Let's begin with a tyrosine. It sits on a helix of our target, a MazF-type toxin protein from the Parcubacteria group, and two different helices of the starting minibinder rest against its ring.

Here is the target: MGILNYIPERGDIVKLDLSPTKGHEQSGYRPMLVVTLKKYNHLSGLMLICPITRTVRDGMFEVLINTAKARGVALSDQIRTIDWKARKVKYIGKAPHETVAEVCYKLGLLIKGE

And here is the starting binder: MSRLDRVDRRALPALLFFVFYDESGDEDSVSDAPLEEIVRYVRASDGTPDEKRRQIDAIREILGR

Predicted structure:
Amino acid sequence: MGILNYIPERGDIVKLDLSPTKGHEQSGYRPMLVVTLKKYNHLSGLMLICPITRTVRDGMFEVLINTAKARGVALSDQIRTIDWKARKVKYIGKAPHETVAEVCYKLGLLIKGE
Amino acid sequence: MSRLDRVDRRALPALLFFVFYDESGDEDSVSDAPLEEIVRYVRASDGTPDEKRRQIDAIREILGR
């Protein structure tokens, strides 16, 4: 029996394929920031991720990502639930703690905002 | 609120748990998260029944409730 040993952790930058098909637009894996803690991800089989894009629009919920493996902004208001056991997830790097803290802060604003 | 209407509704339950979990302090001292409110939001979300159950079970286990 094959066992997947990787469990996503908060702050991981991963690539996963969000496209249902490859016949039209950009295909391949896209960088995402893992937001939920490892224990939650492990127990639920799910994780929350924010997409990372190179297109900067200076929106309130954009958080700068500037690492060796990913550059652009994390879109904290476009958070998604991913079943990471059902998808091909590839770890590519780690965001600094300060960056993750900013995303978490902005998620808090989203929940408690006007 | 209008901003919550733009969030992927499948993400909303875990997002609410995540926000309340962090506000209780670090991971080792979480004790007073508003579990009943989080569970209510999970049940009202658009997720599949299996996703809702897994989210609630994970949250209860982390909180010891």
């Amino acid at each position: 029996m094959g066992i997947l040993n990787y469990i996503p952790e908060r702050g991981d930058i991963v690539k996963l394929d969000l496209s249902p098909t490859k016949g039209h637009e950009q295909s391949g894996y896209r960088p995402m920031l893992v937001v939920t803690l490892k224990k939650y991800n492990h127990l639920s089989g799910l994780m929350l991720i924010c997409p990372i894009t190179r297109t900067v629009r200076d929106g309130m919920f954009e958080v700068l990502i500037n690492t060796a493996k990913a550059r652009g902004v994390a879109l904290s208001d476009q958070i998604r639930t991913i079943d990471w056991k059902a998808r091909k997830v590839k770890y590519i790097g780690k965001a600094p703690h300060e960056t993750v803290a900013e995303v978490c802060y902005k998620l808090g604003l989203l929940i408690k905002g006007e | 609120m209008s901003r919550l209407d733009r969030v992927d509704r499948r993400a909303l339950p875990a997002l609410l748990f995540f926000v309340f979990y962090d506000e209780s302090g670090d991971e080792d001292s979480v004790s007073d998260a508003p579990l009943e409110e989080i569970v209510r939001y999970v049940r009202a979300s658009d997720g599949t029944p299996d996703e809702k159950r897994r989210q609630i079970d994970a949250i209860r286990e982390i909180l010891g409730r």

Every structure and binding effect you'll meet is computed, not measured. Our tyrosine is the target's Tyr40, approached by the binder's second and fourth helices. All mutations are in the binder, and each trial builds on the best design so far, the template.

## Trial 1

If I had to sum up the prediction for Arg3Lys, Ala11Gly, Arg54Lys and Gln55Met in a word, it'd be "worse". No reliable pose emerges. In the template, Arg54 hydrogen-bonds to the backbone of target Ser44 and pairs with target Asp83. Lysine may not manage both, though any of these mutations could be responsible.

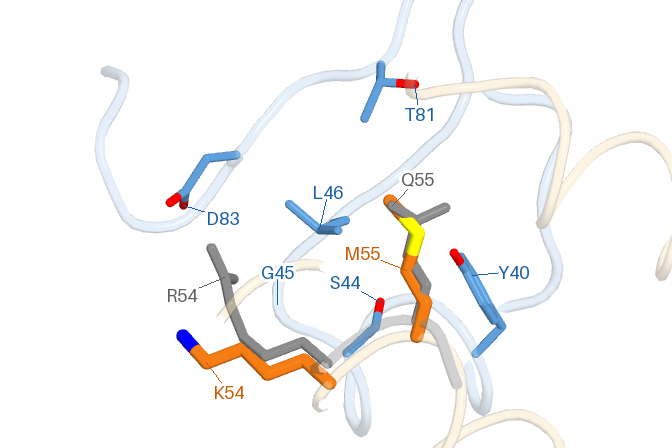
Arg54Lys and Gln55Met near target Ser44, Leu46 and Asp83, with old side chains gray, new ones orange and target residues blue. In every panel, a dashed line is a polar contact in that particular model; some don't hold up in repeat predictions, and the text doesn't count them.

## Trial 2

Carrying Ile62Glu, the binder is predicted to bind less well than the template. The isoleucine, in helix 4, lies against target Lys39, Tyr40 and Leu43. With glutamate the pose becomes uncertain, perhaps because this largely greasy patch resists a charge.

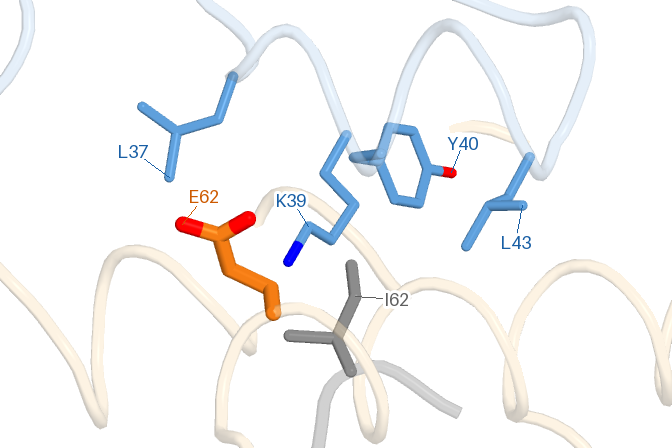
Ile62Glu beside target Lys39, Tyr40 and Leu43.

## Trial 3

For Asp22Glu, predicted affinity improves on the template. Both side chains form a salt bridge from helix 2 to target Arg10, and glutamate's extra reach may ease the geometry. This becomes our template.

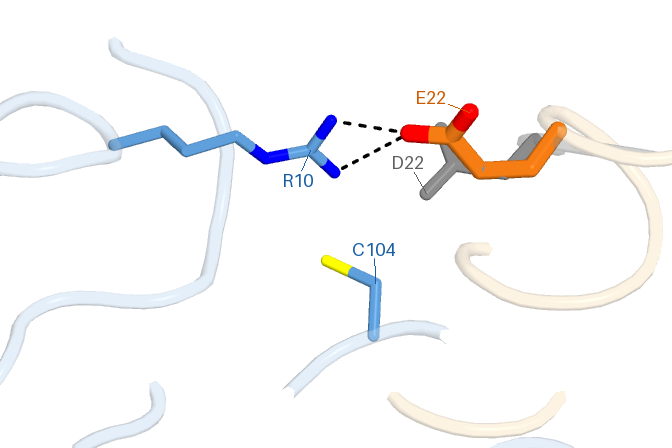
Asp22Glu with target Arg10 and Cys104.

## Trial 4

It seems from the model that Leu4Met, Arg6Gly and Ile62Pro together bind far less strongly, with no dependable pose. The original residues touch target Leu110, bridge to Asp77 and cover the Tyr40 patch, respectively. Glycine and proline also tend to destabilize helices, so we have several suspects.

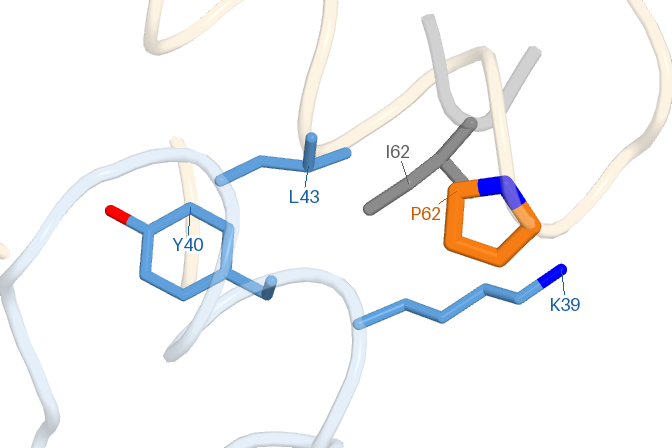
Ile62Pro beside target Lys39, Tyr40 and Leu43.

## Trial 5

The calculation for Phe18Gln suggests poorer binding. The helix 2 phenylalanine rests on target Arg10, Val35 and Cys104. Glutamine instead hydrogen-bonds to Arg10 and touches Thr36 and Leu37, apparently too little here to repay the loss of the ring.

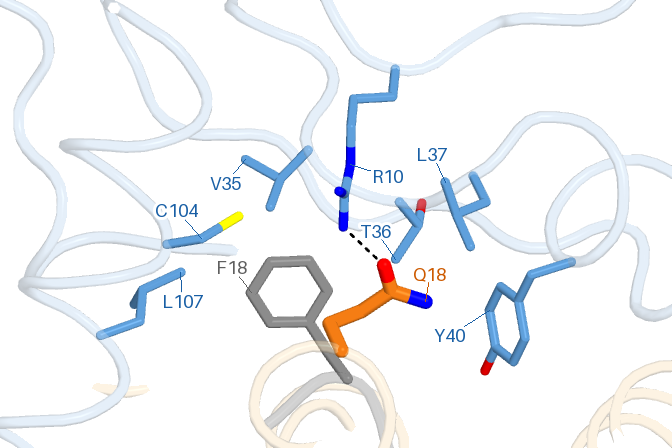
Phe18Gln among target Arg10, Val35, Thr36, Leu37 and Cys104.

## Trial 6

If we make Ala14Arg, binding is expected to be much poorer. The alanine tucks its methyl group against target Tyr40 and Leu48. Arginine yields no convincing pose, and I suspect there is no room for it.

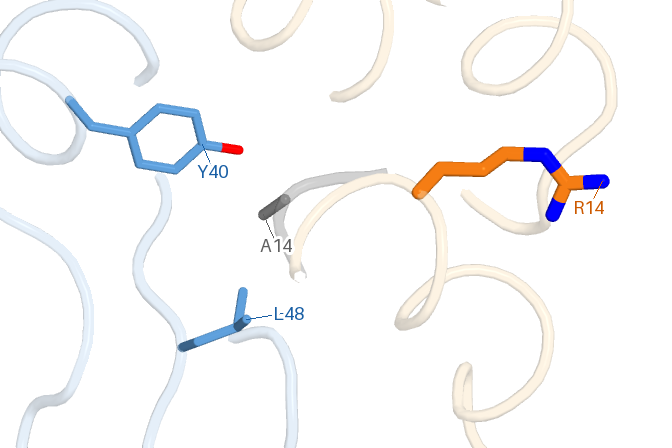
Ala14Arg laid onto the earlier design's pose, beside target Tyr40 and Leu48.

## Trial 7

My one-word summary of the prediction for Phe18Met, Val19Phe, Tyr21Lys and Glu61Asp is "worse". Methionine keeps target Val35 and adds Thr36, but gives up Arg10 and Cys104. Phe19 adds target Lys112 to valine's partners, Gly108 and Ile111. Position 21 stays disengaged, and 61 stays on target Leu43. We can't single out a cause.

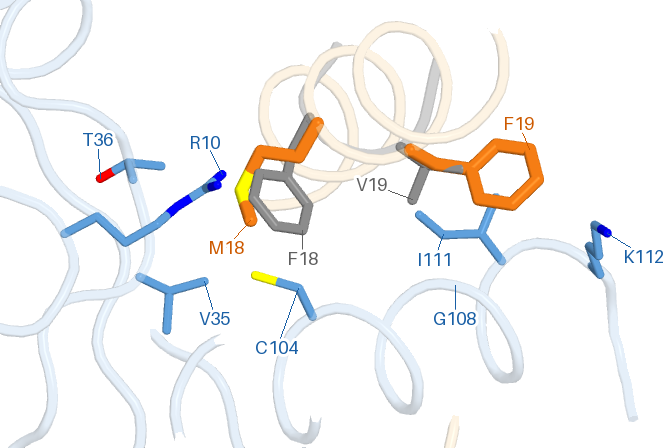
Phe18Met and Val19Phe near target Val35, Thr36, Ile111 and Lys112.

## Trial 8

With Ala14Glu, the binder's modelled binding is impaired. Glutamate keeps alanine's partners and adds hydrogen bonds to target Tyr40 and Thr81, but binder Ile59 loses touch with Tyr40. As with arginine, bulk and charge probably suit this spot badly.

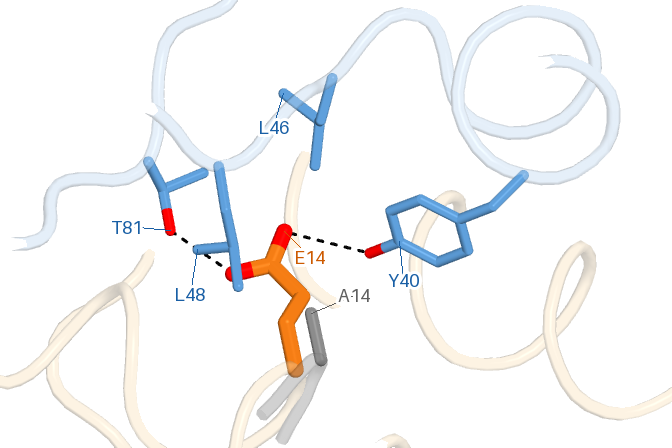
Ala14Glu among target Tyr40, Leu48 and Thr81.

## Trial 9

For Leu16His, predicted affinity declines. Both residues touch target Ile111, but the surroundings shift. Binder Arg6 and Asp8 find new contacts, Phe18 trades target Arg10 and Val35 for Tyr40, and Ile59 leaves Tyr40. A polar ring on this hydrophobic surface may disturb how helix 2 sits.

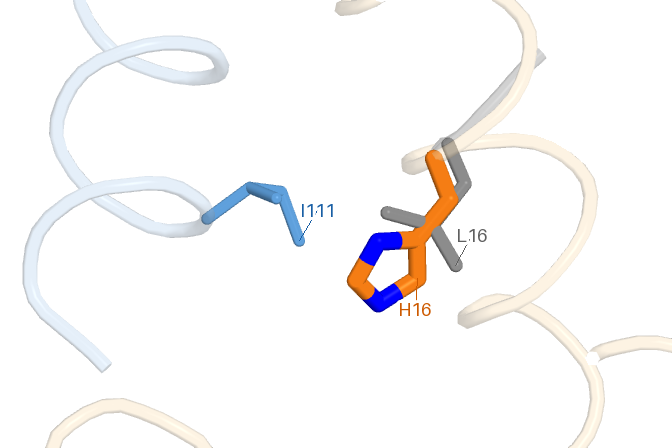
Leu16His against target Ile111.

## Trial 10

The variant with Val7Leu, Glu23Trp and Ala58Glu seems, computationally, to bind far more weakly, and its pose is unresolved. Val7 only grazes the target and Glu23 has no stable partner, whereas Ala58 nestles against target Tyr40, Leu43 and Ser44. Crowding there is plausible, but not tested alone.

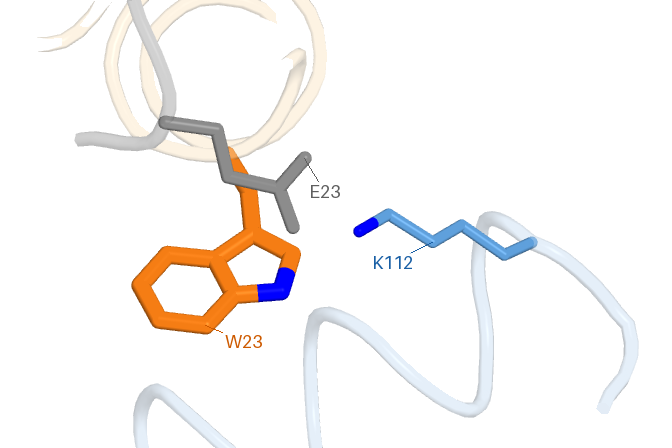
Glu23Trp laid onto the earlier design's pose, near target Lys112.

## Trial 11

Modelling Gly47Tyr suggests better binding. This loop glycine makes no lasting contact, while tyrosine reaches target Leu46 and hydrogen-bonds to Thr81. That added surface seems to outweigh losing binder Arg6's bridge to target Asp77 and Phe18's contact with target Val35. We carry it forward.

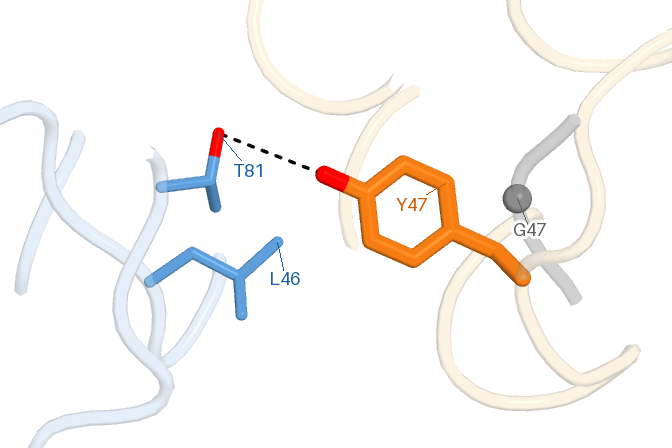
Gly47Tyr with target Leu46 and Thr81.

## Trial 12

If Ala11Leu, Ala14Asp, Glu23Gln and Glu61Arg are made, binding is predicted to be much poorer, with no trustworthy pose. Ala11 sits against target Ile79, close enough for a backbone hydrogen bond to Thr81. Enlarging it while charging position 14 probably spoils a close fit, though the other mutations may contribute.

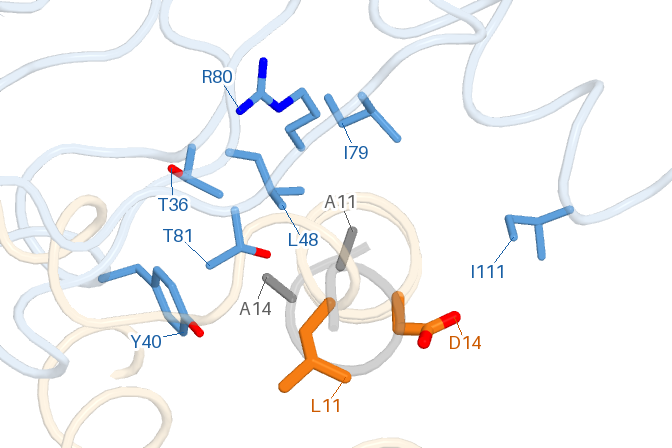
Ala11Leu and Ala14Asp laid onto the earlier design's pose, near target Tyr40, Leu48, Ile79 and Thr81.

## Trial 13

In a word, the prediction for Phe18Gln, Ile59Thr and Glu61Arg is "better". Glutamine leaves the ring's partners, target Arg10, Cys104 and Leu107, to touch Val35 and Thr36 and hydrogen-bond to the Leu37 backbone. Thr59 only brushes target Tyr40, Arg61 stays on Leu43, and binder Arg3, Val7 and Phe17 gain contacts.

Remember that Phe18Gln alone fared worse on an earlier template. Context seems to matter, and no single mutation gets the credit. All three join the template.

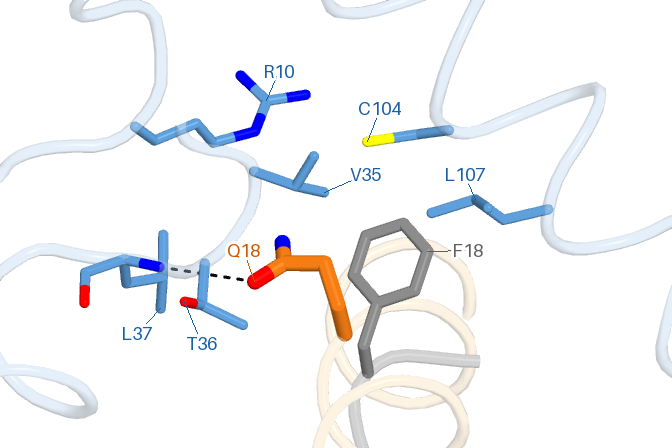
Phe18Gln near target Val35, Thr36 and Leu37.

## Trial 14

Carrying Tyr21Phe, Glu22Gly, Glu23Ser and Gln55Leu, the binder is severely impaired in predicted binding and has no clear pose. Tyr21 normally touches target Leu37, and Gln55 target Leu46. Glycine removes the salt bridge to target Arg10 and may loosen helix 2, but we can't separate these effects.

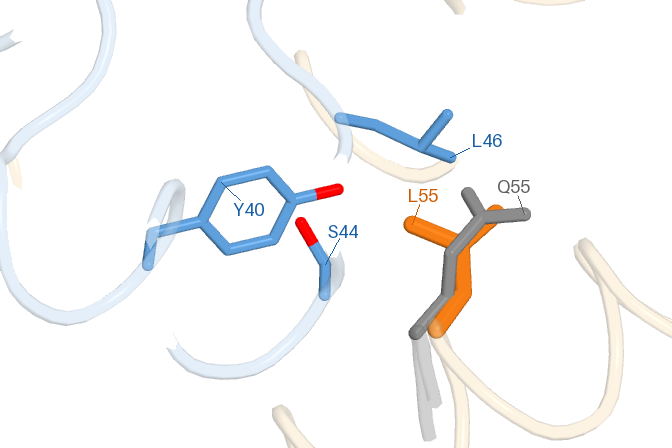
Gln55Leu near target Tyr40, Ser44 and Leu46.

## Trial 15

With Asp5Glu, Glu23Arg, Ser24Ala and Pro34Glu, computed affinity rises. Glu23 only skims target Lys112, and none of the new residues holds onto the target, so contacts don't explain the gain. The binder's own helices may be steadier. This is the new template.

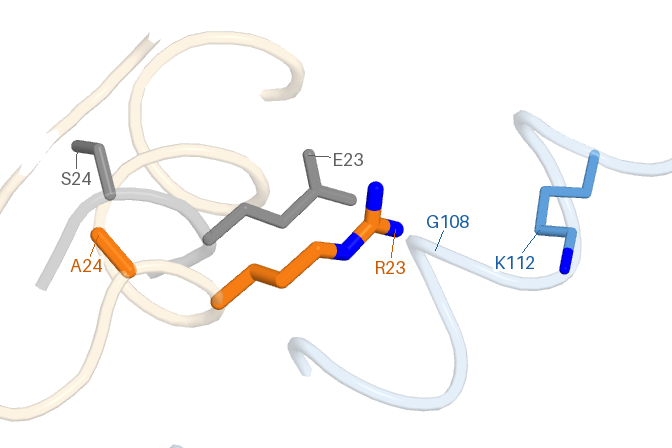
Glu23Arg and Ser24Ala near target Gly108 and Lys112.

## Trial 16

The Gln18Val, Glu22Pro and Tyr41Arg variant appears in the model to bind about as strongly as the template. Valine loses the hydrogen bond to target Leu37 but picks up Cys104. Proline swaps the salt bridge to target Arg10 for a backbone hydrogen bond, and position 41 remains uninvolved. Gains and losses may cancel, and the template stays.

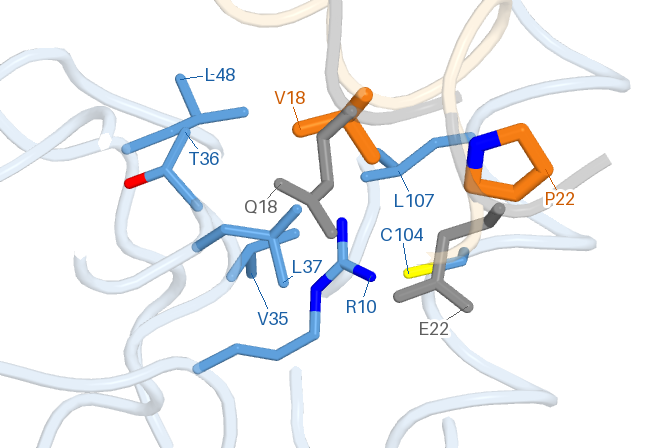
Gln18Val and Glu22Pro near target Arg10, Val35, Leu37 and Cys104.

## What the target wants

Our best design is the one from trial 15, which also inherits the mutations of trials 3, 11 and 13. It is predicted to bind far better than the start, with a confidently modelled interface.

Here is its sequence: MSRLERVDRRALPALLFQVFYERAGDEDSVSDAELEEIVRYVRASDYTPDEKRRQIDATRRILGR

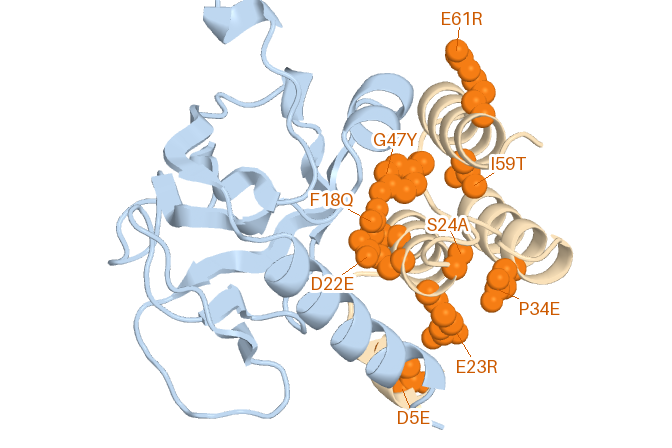
The final complex, with the target pale blue, the binder pale orange and side chains that differ from the start as orange spheres.

So what do the predictions favor? Around target Tyr40, they favor a small binder residue at 14 and a hydrophobic one at 62, and probably alanine at 58, as at 11 near target Ile79. Along the target helix bearing Leu107 and Ile111, they favor a greasy face of Leu15, Leu16 and Val19, although only Leu16 is tested alone.

Further out, they favor glutamate over aspartate at binder position 22, facing target Arg10, and tyrosine over glycine at 47, on target Leu46. Binder Arg54 keeps its hydrogen bond to the target Ser44 backbone, while position 18 takes polar or nonpolar residues depending on context.

What they discourage is bulk or charge in the snug, hydrophobic center, even when it brings new hydrogen bonds.